# Shaping a nanobody against a Chloroflexia phospholipase D

The target was a phospholipase D from Chloroflexia, possibly a single domain of it: MTVGVLTLLIAQAQREIVIAAPFLQADQGLSRPPLSDALEAALVRGVHIYIASTGAALQTIKISSKSEHYRAQIHLYQPQTNIDDAHRLGSHAKFCIADGEQAYIGSANLTRPGLGEHLELGVLVEGALAQQVQSFWKHLLDIGFFVPVN

The starting binder was a 126-residue nanobody: QVQLVESGGGPVEAGGSLRLSCAASGRTRIILLMAWFRQAPGKEREFLSVLWRNSDEASIADSVKGRFTMSRDPAKITVYLQMNGLKPEDTAVYYCAAARWGRSRTASDEDDYKDWGQGTQVTVSS

The predicted pose of the binder on its target:
């Protein structure tokens, strides 16, 4: 898992963070330290957090014990109700974008074990490449692939 | 995809009040925030206020704070701009805008808004 890289991206974000992880279970990552601590600190800084995942995963996400206080900064997205598109996205697209300036792009699993034992290979990009990842995210929003649910 | 229609503009005497409405239609589910802008003749477009989908409190630009307020209907597809104490310098075309994504707490950058209404004229006579 790339928890360290994600934690650093979140810790450095000043405006917004995008986390697209359609099969990421909240109780296995985003709701536990160090990610949960980094997310809460980002909320305190005024950062807007965008999380795109499946409806089931979104229902279990707890970013902060004070999430009602930061409600306006937390934006939850799911695919429109096309289960095939959600499944394909979950199998192939994991990314995190900080301020449109840094992005992490995760690969598909290199093995087929359970979620907690997957080997992952990913890349951290900056500059023009990070901007391309952000453009992809904005495109998904523009065509309604992801829609807000909260 | 998303259509925005403003209404409620028109002539008004200085000191008067107007309430503008903006109704969204089409794929309204993709809207994350809605905002009001205005453009006076010969001037650049000016941010006035914004409401985020998941917030009940609008952000209001300092230039109109205390005179203008923004609200929305319970179904979250219509937003309103209540304008009180109108002055001749408030004469402008008023625009409603919507965005699918925002980068800052105030969301005042017009380039972030993809969907725009045609505008409604407000003319304040002295």
């Amino acid at each position: 898992m790339t928890v360290g890289v994600l934690t650093l991206l979140i810790a450095q974000a000043q405006r917004e963070i995008v986390i697209a992880a359609p099969f990421l279970q909240a109780d296995q990552g985003l709701s536990r330290p160090p990610l949960s601590d980094a997310l809460e600190a980002a909320l305190v800084r005024g950062v807007h957090i965008y999380i795109a995942s499946t409806g089931a995963a979104l229902q279990t996400i707890k970013i902060s014990s004070k999430s009602e206080h930061y409600r306006a900064q937390i934006h939850l997205y799911q695919p429109q109700t096309n289960i095939d598109d959600a499944h394909r996205l979950g199998s192939h697209a994991k990314f995190c974008i900080a301020d449109g300036e840094q992005a992490y792009i995760g690969s598909a699993n290199l093995t087929r074990p359970g979620l907690g034992e997957h080997l992952e290979l990913g890349v951290l990009v900056e500059g023009a490449l990070a901007q391309q990842v952000q453009s992809f995210w904005k495109h998904l929003l523009d065509i309604g692939f992801f829609v807000p649910v909260n | 995809q998303v259509q925005l229609v403003e209404s409620g503009g028109g002539p008004v005497e200085a000191g008067g009040s107007l309430r503008l409405s903006c109704a969204a239609s089409g794929r309204t589910r993709i809207i994350l925030l809605m905002a009001w802008f205005r453009q006076a003749p010969g001037k650049e477009r000016e941010f006035l206020s914004v409401l985020w989908r998941n917030s009940d409190e609008a952000s209001i630009a300092d230039s109109v704070k205390g005179r203008f307020t923004m609200s929305r209907d319970p179904a979250k597809i219509t937003v309103y701009l209540q304008m009180n104490g109108l002055k001749p310098e408030d004469t402008a075309v008023y625009y409603c805008a919507a965005a699918r994504w925002g980068r800052s707490r105030t969301a005042s950058d017009e380039d972030d808004y993809k969907d725009w209404g045609q505008g409604t004229q407000v003319t304040v006579s002295s």

The site on the target included strand residues His48, Tyr50, His75 and Tyr77, and a helix bearing Gln134, Trp137, Lys138, Leu141 and Asp142. At the start, the binder's CDR2 loop lay by target His75, while its CDR3 set Trp101 against target Tyr50 and the helix. Numbering runs sequentially along each chain and follows no antibody scheme.

All structures and outcomes here were predicted by a model and may not reflect real binding. Each candidate was made from, and compared with, the best design so far, called the reference.

## R100Y and A107F

With R100Y and A107F in CDR3, the modelled interface improved, and this candidate became the reference. Arg100 had formed a salt bridge with target Asp142 and hydrogen bonds with Asp142 and Tyr77. Tyrosine only grazed that patch, and position 107 had no steady partner before or after. Elsewhere, binder Arg29, Arg53 and Arg105 gained contacts while Asn54 lost some. These shifts did not reveal which change helped.

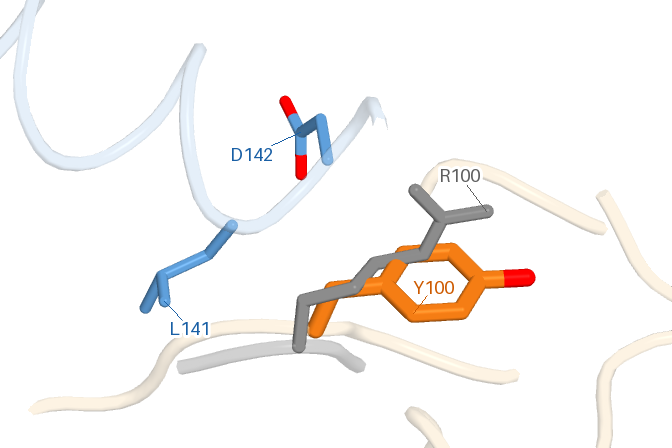
R100Y near target Leu141 and Asp142, with the old side chain gray, the new one orange and target residues blue. Here and below, any dashes link polar atoms that lie close in one sampled model; the discussion ignores those that don't recur across predictions.

## I30S, W52A, D56E and R105K

The candidate combining I30S, W52A, D56E and R105K ranked higher and was carried forward. Lys105 rested against target Arg15, whereas arginine had hydrogen-bonded to the Gln14 backbone. The smaller Ser30 gave up packing with target Gly144, Ala52 lost target His48 and His75, and position 56 remained unengaged. Binder Gln1 gained hydrogen bonds to the backbone of target Leu141 and Asp142. No single change could be credited, but Trp52 appeared dispensable.

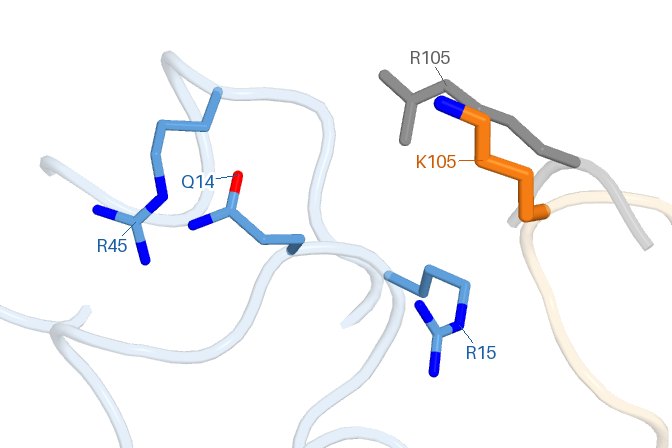
R105K with target Gln14, Arg15 and Arg45.

## R27G and D111S

Under R27G and D111S, the modelled interface deteriorated sharply. Binder Arg27 had only brushed target Gln80, as binder Asp111 had target Lys138. Both contacts vanished, along with the hold of binder Gln1 on the target helix. Glycine allows more backbone motion, so it may have loosened CDR1 and the nearby amino terminus.

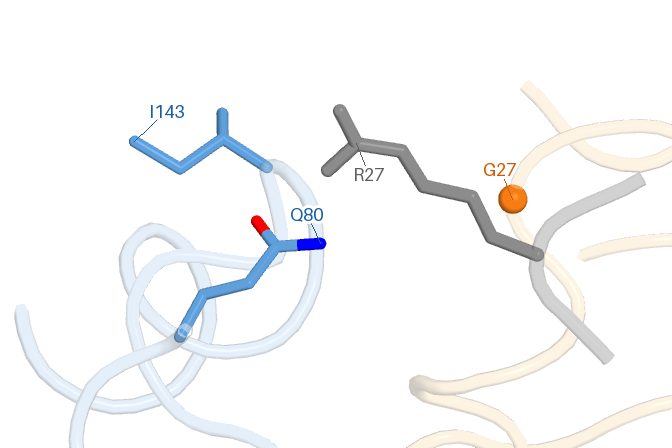
R27G with target Gln80 and Ile143.

## D111S

D111S alone ranked lower than the reference. Serine made the same faint contact with target Lys138 as aspartate, so the contacts did not explain the decline, though a weak charge attraction may have been lost. The milder result suggested that R27G had added to the preceding loss.

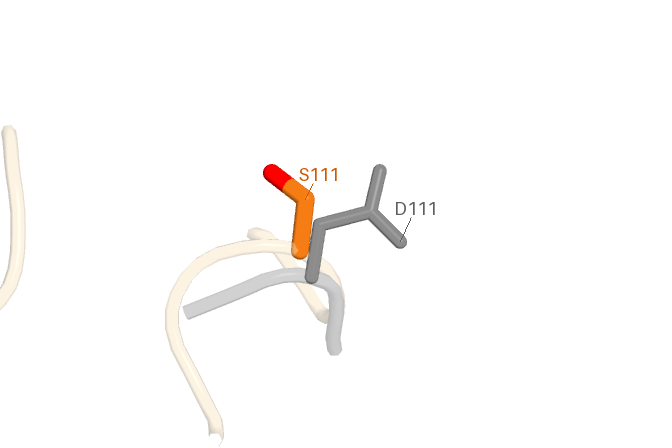
D111S, with no target residue close enough to be drawn.

## L32W, R53Q, N54Y and S104E

Together, L32W, R53Q, N54Y and S104E ranked far lower, and the binder could not be placed reliably. In the reference, Asn54 hydrogen-bonded to target His75 and the Ile74 backbone, Arg53 lay against target Pro148, and binder Leu32 and Ser104 made only light contact. The new aromatic rings may have crowded the target's strands, but the changes could not be separated.

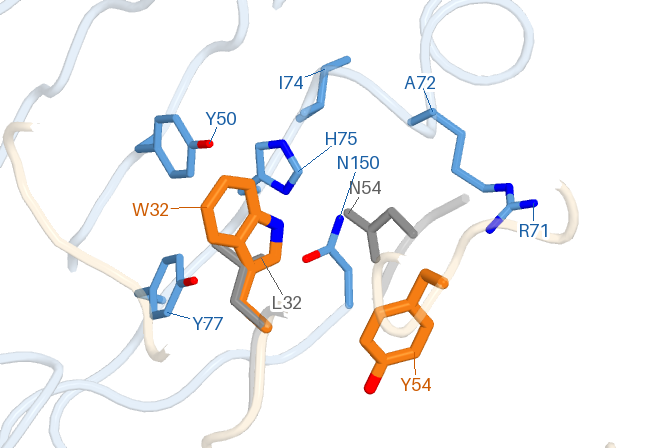
N54Y and L32W laid onto the reference pose, with target Tyr50, Ile74, His75 and Tyr77.

## L32G and F107Q

Pairing L32G with F107Q made the modelled interface deteriorate greatly, leaving its geometry uncertain. Binder Leu32 had skimmed target Tyr50, His75 and Tyr77, and Phe107 had by now settled against target His48. Both changes removed nonpolar surface facing aromatic rings, and either could have been responsible.

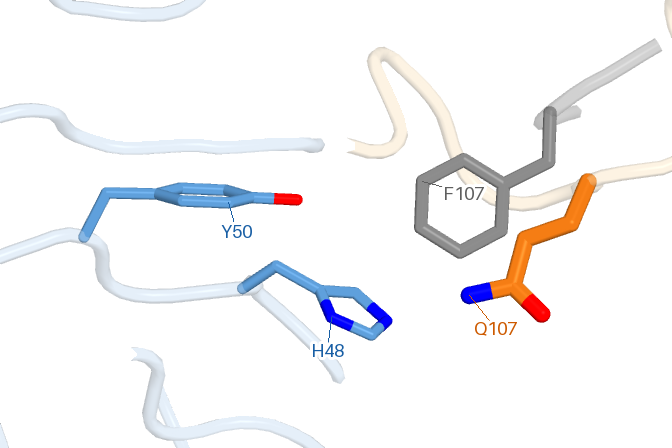
F107Q with target His48 and Tyr50.

## G102H

The G102H candidate ranked far lower and had no dependable position on the target. Gly102 had sat in CDR3, just touching target Tyr50. Glycine fits tight spaces and permits unusual backbone angles, so histidine probably either obstructed the approach or distorted the loop.

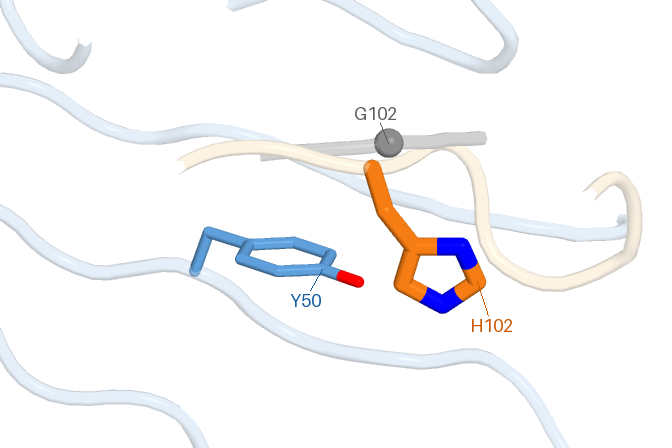
G102H with target Tyr50.

## R103G

With R103G, the modelled interface deteriorated. Arg103 in CDR3 had lightly touched target Glu16 and Gln134, and glycine was similarly marginal beside Glu16 and Tyr50. Binder Trp101 even gained contact with target Val18. The cost may have come from a more flexible loop or from losing positive charge near the target's glutamate.

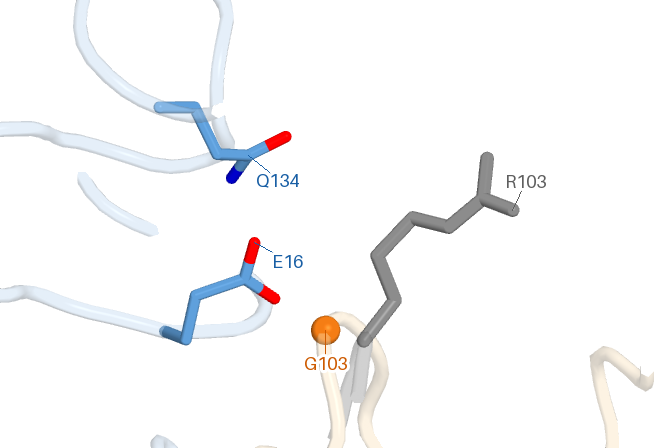
R103G with target Glu16 and Gln134.

## R103F

R103F ranked lower as well. Phenylalanine packed against target Glu16, Gln134 and Lys138, a closer fit than arginine's, but binder Gln1, Tyr100 and Trp101 each lost contact with part of the site. Since neither a tiny nor a bulky neutral residue matched arginine, its charge plausibly suited this polar patch.

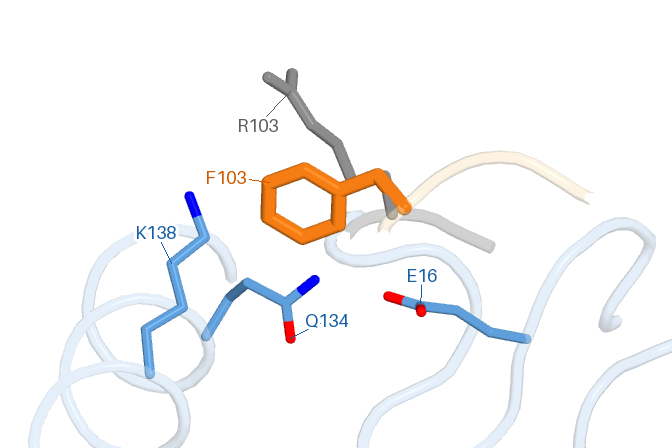
R103F with target Glu16, Gln134 and Lys138.

## Y100R

The reversion Y100R improved the modelled interface and gave a new reference. Tyr100 had been lying against target Leu141 and Asp142. Arginine kept the Leu141 contact and hydrogen-bonded through its own backbone to target Tyr77, while the backbone of binder Lys105 gained a bond to target His48. Positive charge may also have suited the nearby Asp142. In hindsight, A107F was the likelier source of the first gain, although the surrounding sequence had since changed.

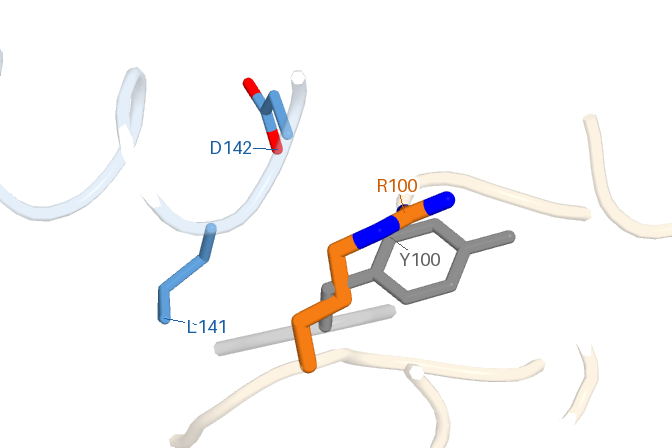
Y100R with target Leu141 and Asp142.

## K105L

The candidate carrying K105L ranked lower. Leucine preserved the backbone bond to target His48 and the packing with Arg15, but lost contact with Gly46 and hydrogen bonds to the Gln14 and Arg45 backbones. Lysine's amino group can donate to backbone carbonyls and leucine's side chain cannot, which probably explained the difference.

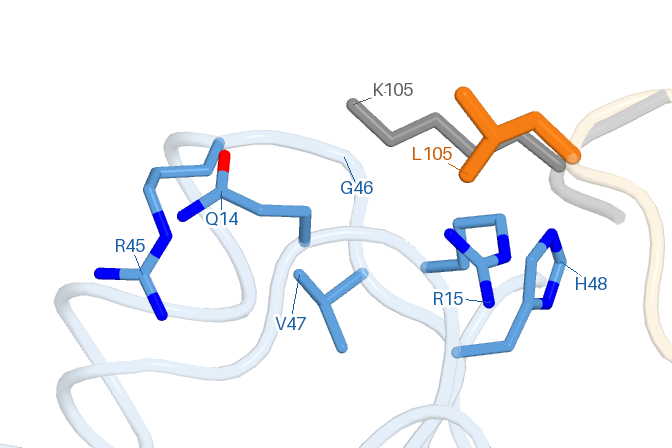
K105L with target Gln14, Arg15, Arg45, Gly46 and His48.

## L32V

After L32V, the modelled interface deteriorated severely, and no trustworthy arrangement emerged. Leu32 in CDR1 had rested on target His75. Valine is also nonpolar, but it is shorter and branches closer to the backbone, so this position seemed to depend on leucine's reach and shape.

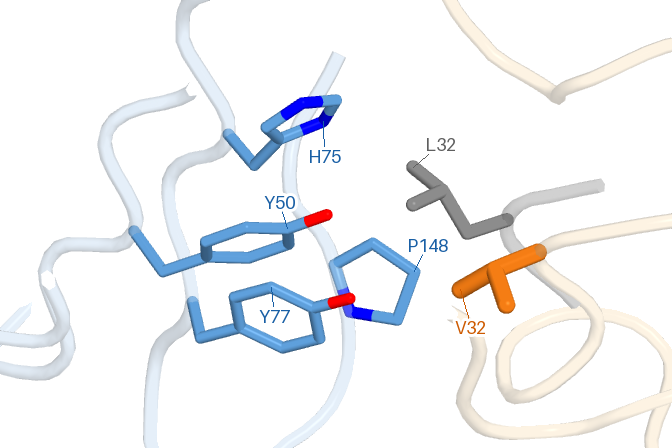
L32V with target Tyr50, His75, Tyr77 and Pro148.

## L32Y, R103F, K105F and K114A

The combination of L32Y, R103F, K105F and K114A ranked far lower, with the binder's placement unresolved. It replaced the leucine facing target His75, removed the hydrogen-bonding tip of binder Lys105, and took away Lys114, the salt-bridge partner of target Asp142. R103F had already been unfavorable alone, so there were several possible causes.

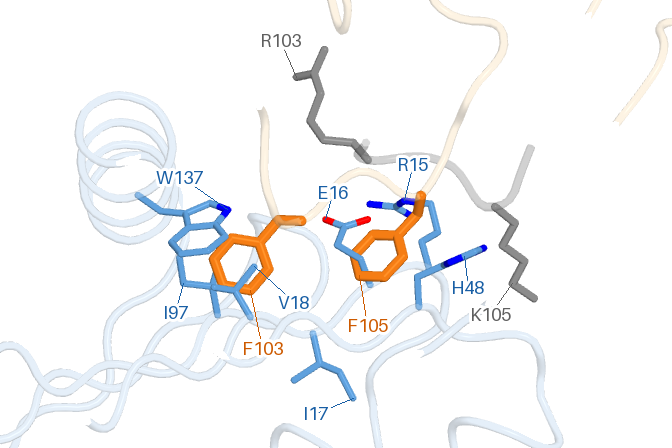
K105F and R103F laid onto the reference pose, with target Arg15, Glu16, His48 and Trp137.

## N54D

N54D left the ranking essentially unchanged and was not kept. Asn54 in CDR2 had hydrogen-bonded to target His75 and the backbones of Arg71 and Ile74. Aspartate, which lacks the amide donor, lost the backbone bonds but still bonded to His75 and now packed against it. A favorable pairing with histidine may have offset the loss.

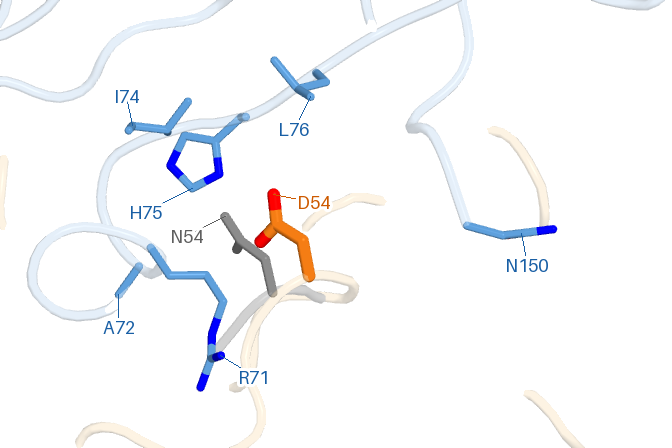
N54D with target Arg71, Ile74, His75 and Asn150.

## R27F

With R27F, the modelled interface held about level, and the reference stayed. Arginine had grazed target Gln80, Ile143 and Gly144, whereas phenylalanine settled against Gln80, Gly144 and Val147. Binder Arg100 also gained contacts with target Asp142. The added contact brought no clear benefit, suggesting that position 27 tolerated large side chains of different kinds.

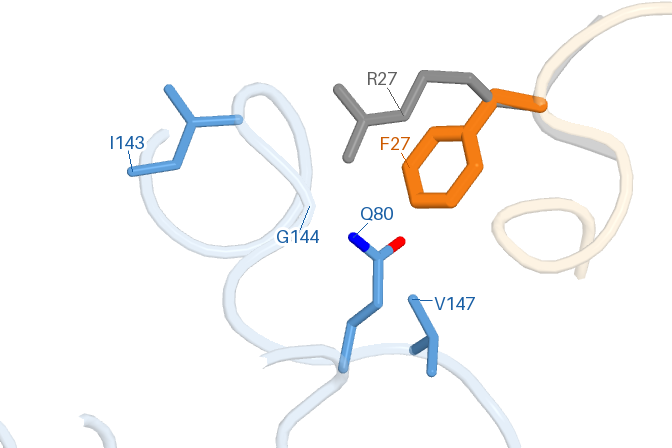
R27F with target Gln80, Ile143, Gly144 and Val147.

## I31T, R100G, G102N and F107M

The candidate with I31T, R100G, G102N and F107M ranked far lower and yielded no reliable complex. Binder Ile31 had been peripheral, but the backbones of Arg100 and Gly102 had bonded to target Tyr77 and Tyr50, and Phe107 had leaned on target His48. The G102H result made the loss of Gly102 a plausible cause, though the other changes may have contributed.

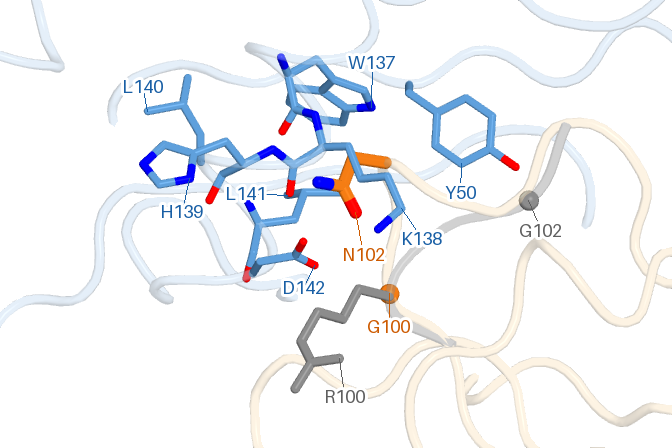
R100G and G102N laid onto the reference pose, with target Tyr50, Trp137, Leu141 and Asp142.

## The resulting design

The best design was the Y100R candidate, which ranked far higher than the start and had a confidently predicted interface. It retained I30S, W52A, D56E, R105K and A107F.

Its sequence was: QVQLVESGGGPVEAGGSLRLSCAASGRTRSILLMAWFRQAPGKEREFLSVLARNSEEASIADSVKGRFTMSRDPAKITVYLQMNGLKPEDTAVYYCAAARWGRSKTFSDEDDYKDWGQGTQVTVSS

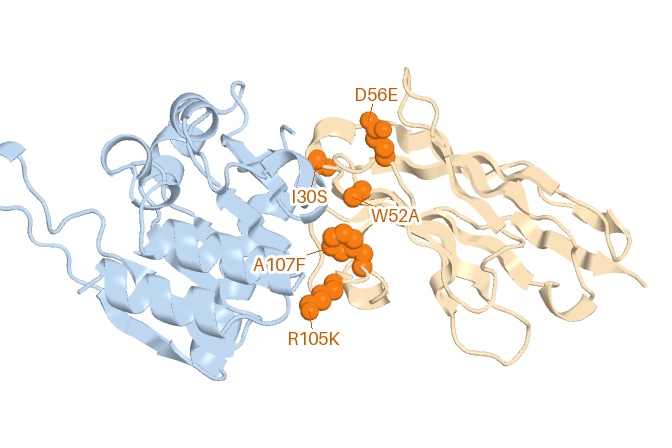
The whole complex, with the target pale blue, the binder pale orange and side chains that differ from the start as orange spheres.

## What the predictions favored

The predictions favored an interface carried mainly by CDR3. Binder Trp101, never varied, set a large aromatic surface against target Tyr50, Gln134, Trp137 and Leu141, flanked by backbone bonds from Arg100 and Gly102. Binder Lys105 offered a donor to the target's loop backbones, Phe107 a ring for target His48, and Lys114 a countercharge for target Asp142, although the last two were never changed alone. Around target His75, the preference was for leucine at binder position 32 and a small hydrogen-bonding residue, asparagine or aspartate, at 54.

The clearest binder changes to avoid were replacing Leu32 and adding a side chain at 102. Neutral replacements for Arg103, Lys105 and Asp111 were also disfavored, as was, probably, glycine at 27. Extra aromatic packing at 27 or 103 brought no predicted gain, so fit and suitable polarity appeared to matter more than added contact.